Mutating a minibinder against a Roadblock/LAMTOR2 domain protein

The target is a Roadblock/LAMTOR2 domain-containing protein from Cafeteria roenbergensis.

Target sequence: MSAIEETLQRIQDSTDAFCIMDKDGNVLRHKNLTEAQALTVASAFFSVTHRAMHAVRDMDPEDSLSFVRIRMKTMEVIAAPGPNFLVLALQSWTPHSWAAMK

Starting binder sequence: MSEAEKILFENGYIIYVEFKKKYLEITGPKPGEEPLSEDEMIDEIEKENKGKIKFSKKEREIIKKLIKEAKKAILKLIEEFILKELEKQ

Predicted complex (target, then binder):
Amino acid sequence: MSAIEETLQRIQDSTDAFCIMDKDGNVLRHKNLTEAQALTVASAFFSVTHRAMHAVRDMDPEDSLSFVRIRMKTMEVIAAPGPNFLVLALQSWTPHSWAAMK
Amino acid sequence: MSEAEKILFENGYIIYVEFKKKYLEITGPKPGEEPLSEDEMIDEIEKENKGKIKFSKKEREIIKKLIKEAKKAILKLIEEFILKELEKQ
Repeated sequence: MSAIEETLQRIQDSTDAFCIMDKDGNVLRHKNLTEAQALTVASAFFSVTHRAMHAVRDMDPEDSLSFVRIRMKTMEVIAAPGPNFLVLALQSWTPHSWAAMK
Repeated sequence: MSEAEKILFENGYIIYVEFKKKYLEITGPKPGEEPLSEDEMIDEIEKENKGKIKFSKKEREIIKKLIKEAKKAILKLIEEFILKELEKQ
């Protein structure tokens, strides 16, 4: 099993839902998402992640993006670029208060 | 205001951008509070960092585009995962 496959397995084991896409934004794998949901989430967060990568580069060309995390009251999405793929992990949660999310 | 926008307003959101050398936390409006413009959200970052972070006009435009793109993605999530679930009930 390649290092990529090991990484994918750990993500699959630890999240409610995920989507993996290639560098061009094509969905390679998804779990606990319909195909339509996976395509919607993938296209939206591919754009967010690439926008974030450009922002990091423009602020400090010697830095790089590790991840983008978006949290709401009941769920969060983490988008992490890899060398040849992009991973989206979706989790649901209920925080006690807004301060806890900060 | 669309139904998805109402849910976003009532839930609030936070965007975290993790770099190897630094970290940006972009806080949207708190649940039930007045909506913040992208410029206001960026002003809060500068204010909370007591001048250690000051964004140029070019950097502000870049961050505003990121915030706008993130909000679009959040609204699509709300439509796909929250509103569709409510329609089943």

All structures here are predicted, and the binding outcomes are computed from them rather than measured.

1. Binder Y13, in the first strand, grazes target R71, M72 and W98. Would Y13A strengthen the predicted grip over the baseline, meaning the best design so far? Result: No, the modelled grip weakens, and the starting design stays. Alanine loses touch with W98, and binder K21 loses its salt bridge to target E62. The ring may help support the strand.

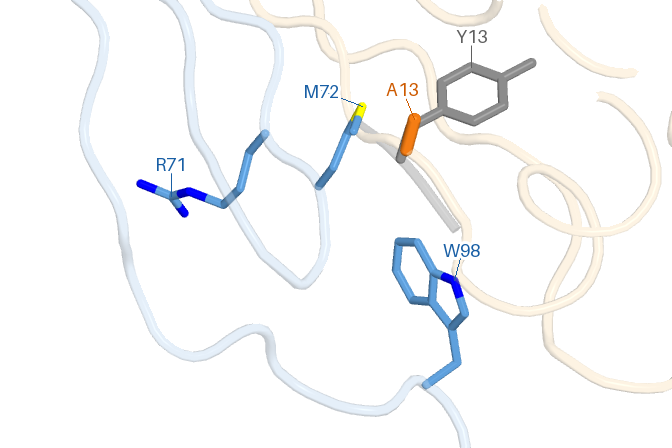
Y13A beside target R71, M72 and W98, with the old side chain gray, the new one orange and target residues blue. Only one of the repeated predictions is pictured each time, with dashes for its possible hydrogen bonds; the discussion ignores those that don't recur across predictions.

2. Binder K20, in a loop, hydrogen bonds through its backbone to target D63 and S64. Would K20M hurt predicted binding? Result: Yes, it is predicted to hurt badly, and is dropped. The mutant has no reliable placement on the target, so its contacts cannot be read. A hydrophobic side chain may suit this polar loop poorly.

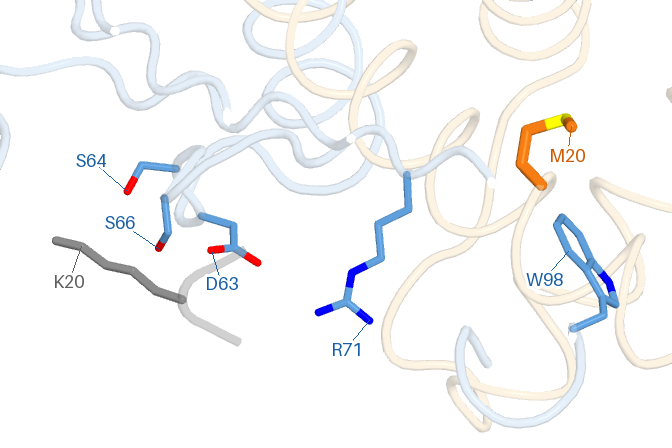
K20M overlaid on the baseline pose, with target D63, S64, S66, R71 and W98.

3. Binder Y16, in the first strand, pairs backbones with target R69 and lies against R69 and R71. Does Y16E hurt or help? Result: Neither, by prediction, so it is not kept. Glutamate retains the pairing and forms salt bridges with both arginines, which may merely compensate for the lost ring.

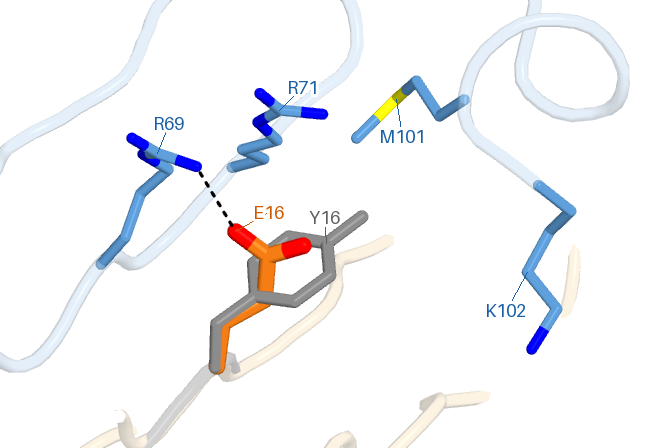
Y16E with target R69, R71, M101 and K102.

4. Binder A73, in the third helix, sits against target A44 and F45. Would A73I strengthen the grip? Result: No, predicted binding weakens, and alanine stays. Isoleucine also reaches target V48, but binder I63 and K65 lose contact with target M59 and R51. The extra bulk probably nudges the helix away.

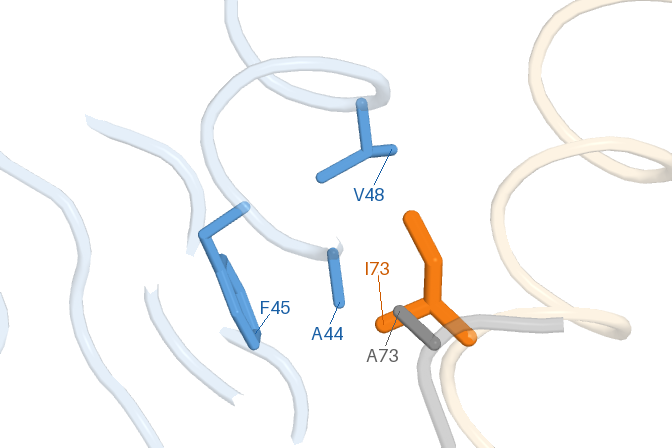
A73I with target A44, F45 and V48.

5. Binder K65, in the third helix, rests against target R51, bringing positive charges together. Would K65Q hurt how the binder sticks? Result: No real effect is predicted, and the baseline stands. Glutamine keeps the contact without the like charge, suggesting that the repulsion costs little.

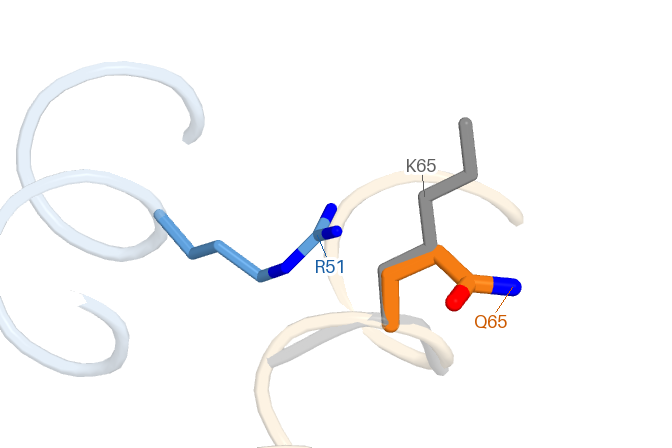
K65Q with target R51.

6. Binder L66, in the third helix, nestles against target R51 and A52. Does L66S hurt or help? Result: It hurts predicted binding severely, and is discarded. The model no longer docks the binder with confidence. Small, polar serine probably cannot replace leucine's hydrophobic fit against the target helix.

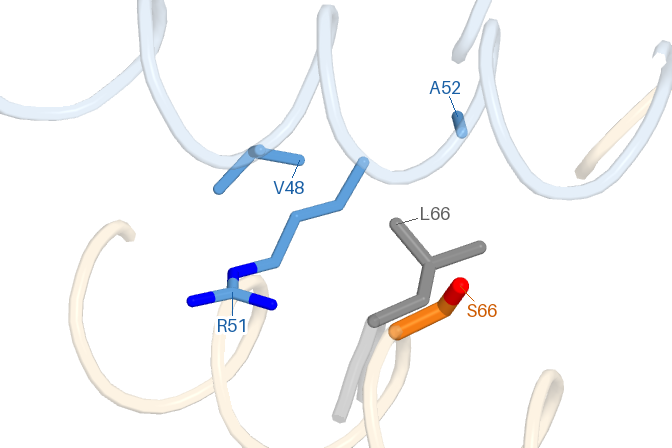
L66S with target V48, R51 and A52.

7. Binder E18, in the first strand, touches target S66 and F67 and shares backbone hydrogen bonds with them. Would E18T tighten the hold? Result: No, predicted binding stays roughly where it was, as does the baseline. Threonine preserves these contacts, so the negative charge appears unnecessary.

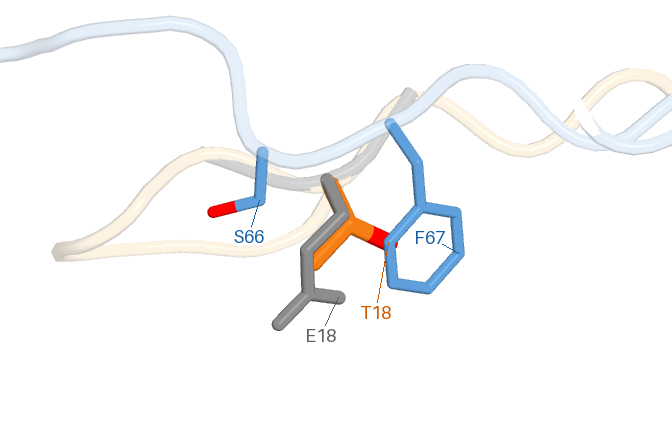
E18T with target S66 and F67.

8. Binder E59, in the third helix, leans on target M59. Would E59D hurt binding? Result: No, the model shows little change, and glutamate remains. Aspartate is shorter but still reaches M59, which probably explains the tolerance.

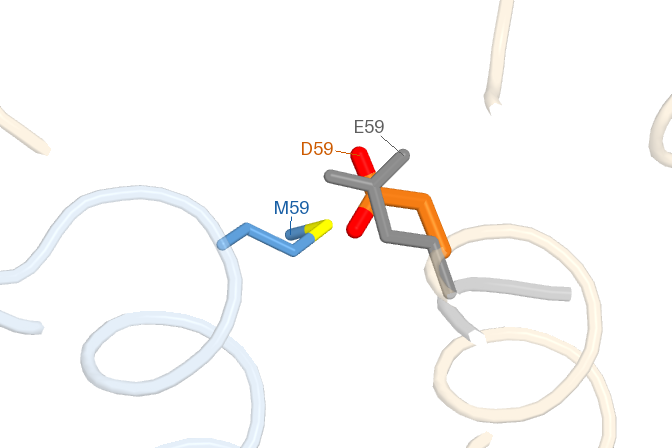
E59D with target M59.

9. Binder G12, in a loop, lightly brushes target R71, M72, K73 and W98. Does G12Q hurt or help? Result: Neither is predicted, and glycine stays. Glutamine brushes the same residues just as lightly, apparently finding room but no firm partner.

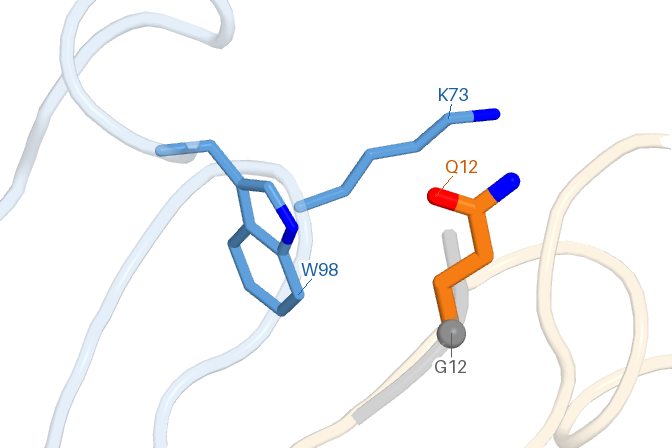
G12Q with target K73 and W98.

10. Binder Y16 lays its ring along target R69 and R71. Would Y16S strengthen the grip? Result: No, the computed grip is about the same, and the mutation is left out. Serine gives up that packing but retains the backbone bond to R69. Together with Y16E, this suggests that strand pairing matters more here than the side chain.

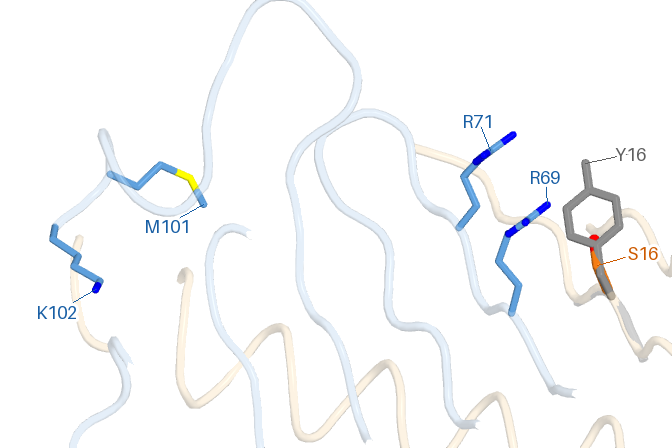
Y16S with target R69, R71, M101 and K102.

11. Binder I74, in the third helix, meets target I70 and M72. Would I74M hurt how the binder sticks? Result: No, it is predicted to help, and becomes the baseline. Methionine keeps both partners, while binder L8 and L77 now also reach target M72, though L77 leaves target V77. A flexible, unbranched side chain may let this hydrophobic cluster settle more snugly.

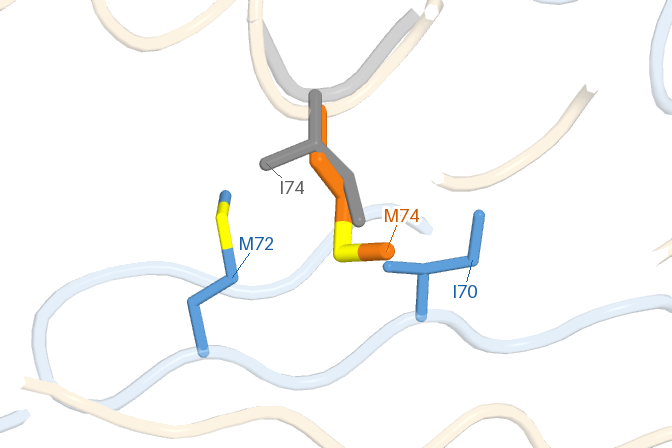
I74M with target I70 and M72.

12. Binder L86, late in the third helix, has no lasting contact with the target. Does L86N hurt or help? Result: Neither, in the prediction, so the I74M baseline stands. Asparagine finds no steady partner either, as expected outside the interface.

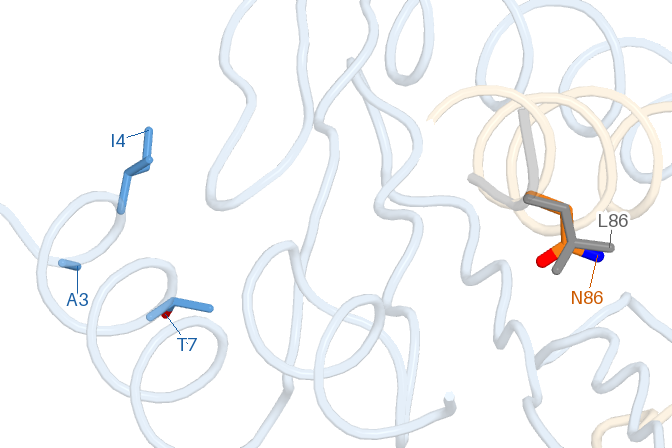
L86N with target A3, I4 and T7.

13. Binder K65 still lies against the positive target R51. Would K65R improve the grip? Result: No, predicted binding holds about level, and lysine stays. Arginine also rests on R51. With glutamine tolerated too, a long polar side chain seems sufficient, charged or not.

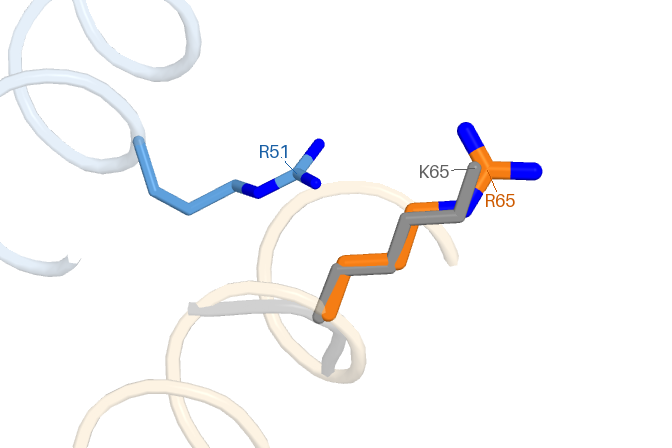
K65R with target R51.

14. Binder T27, in the second strand, touches target W98 in this baseline. Would T27V hurt binding? Result: No, little effect is expected, and threonine remains. Valine makes no steady target contact, and binder E25 loses its salt bridge to target K102. These peripheral interactions probably contribute little.

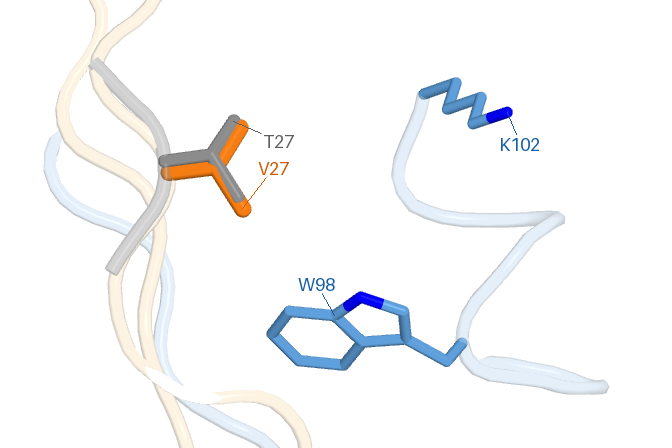
T27V with target W98 and K102.

15. Binder E18 remains paired with target S66 and F67. Does E18N hurt or help? Result: It helps predicted binding, and joins I74M in the baseline. Asparagine keeps the backbone bonds but packs only against F67. Elsewhere, binder N11 gains a hydrogen bond to the backbone of target T74, while binder F19 and E59 leave target M59. Charge removal alone is an unlikely cause, since E18T made no difference, and the contacts offer no clear explanation.

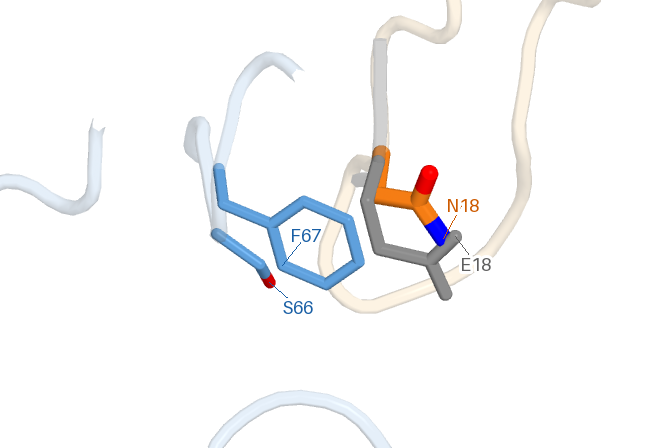
E18N with target S66 and F67.

16. Binder F19, ending the first strand, now contacts target V56 and D63. Would F19T strengthen the grip? Result: Yes, the modelled grip strengthens, and F19T is carried forward. Threonine keeps both contacts and adds a hydrogen bond to D63. Binder K21 gains a salt bridge to target D60, although binder N11 loses its bond to target T74. Threonine probably suits this boundary by offering a methyl group to valine and a hydroxyl to aspartate.

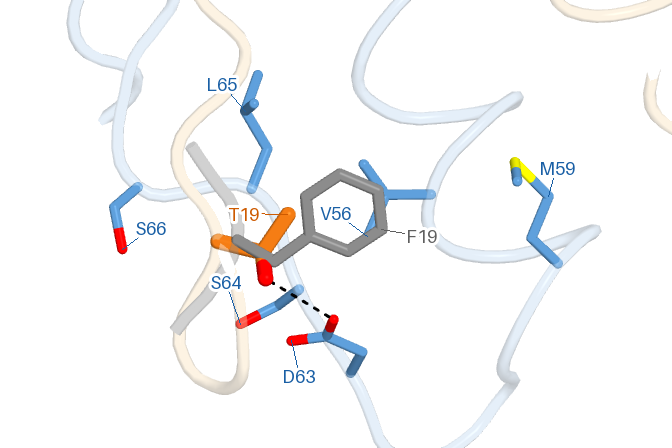
F19T with target V56, M59, D63, S64, L65 and S66.

17. Binder K20 makes backbone bonds to target D63 and S64 and now also leans on S64. Would K20D hurt how the binder sticks? Result: No real effect is predicted, and lysine stays. Aspartate retains the backbone bonds and adds hydrogen bonds to target S64 and S66, perhaps offset by its like charge near D63. Set beside K20M, this suggests that polarity matters more than the sign of the charge.

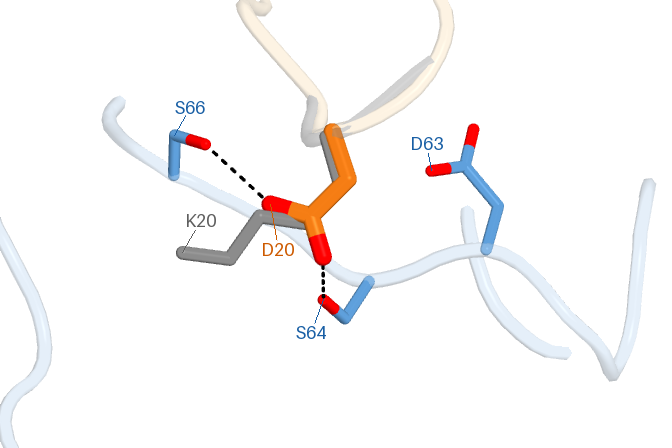
K20D with target D63, S64 and S66.

18. Binder E59 is back against target M59 in this baseline. Does E59Q hurt or help? Result: Neither, according to the model, so it is not adopted. Glutamine only skims target D58 and M59, while binder N11 gains hydrogen bonds to the backbone of target K73 and T74. As with E59D, the position seems undemanding.

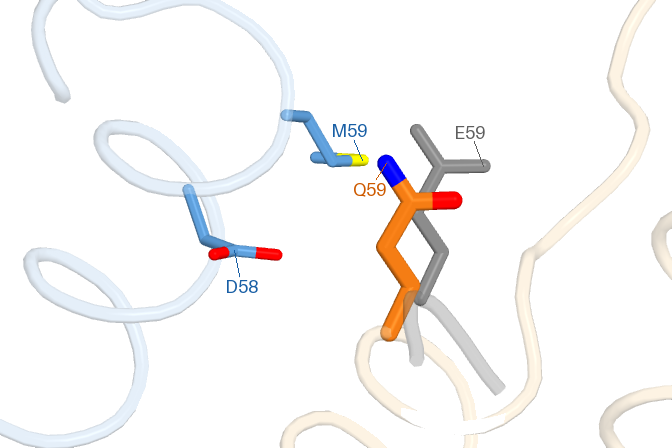
E59Q with target D58 and M59.

The best design combines I74M, E18N and F19T. It has a confidently modelled interface and is predicted to bind far better than the starting design.

Final binder sequence: MSEAEKILFENGYIIYVNTKKKYLEITGPKPGEEPLSEDEMIDEIEKENKGKIKFSKKEREIIKKLIKEAKKAMLKLIEEFILKELEKQ

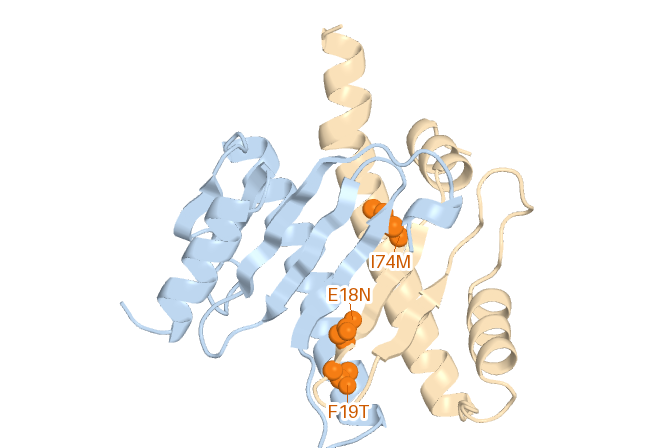
The whole final complex, with the target pale blue, the binder pale orange and side chains that differ from the start as orange spheres.

What does this target want from a binder? The predictions favor a strand and loop, binder positions 14 to 21, that hydrogen bond along the target from R71 to D63. Position 16 tolerates varied side chains, while asparagine is preferred at 18 and threonine at 19. Position 20 accepts lysine or aspartate, and binder K21 reaches the acidic target D60 and E62.

The predictions also favor a closely fitted third helix, with leucine at binder 66 against target R51 and A52, small alanine at 73 against target A44 and F45, and methionine at 74 against target I70 and M72. Binder L77 and F81 extend this hydrophobic face, though neither was mutated.

The models argue against methionine at binder 20, serine at 66, isoleucine at 73 and trimming Y13 to alanine. Adding salt bridges at 16 or removing the like charge at 65 brings no predicted gain, and the substitutions tried at 12, 27, 59 and 86 make little difference.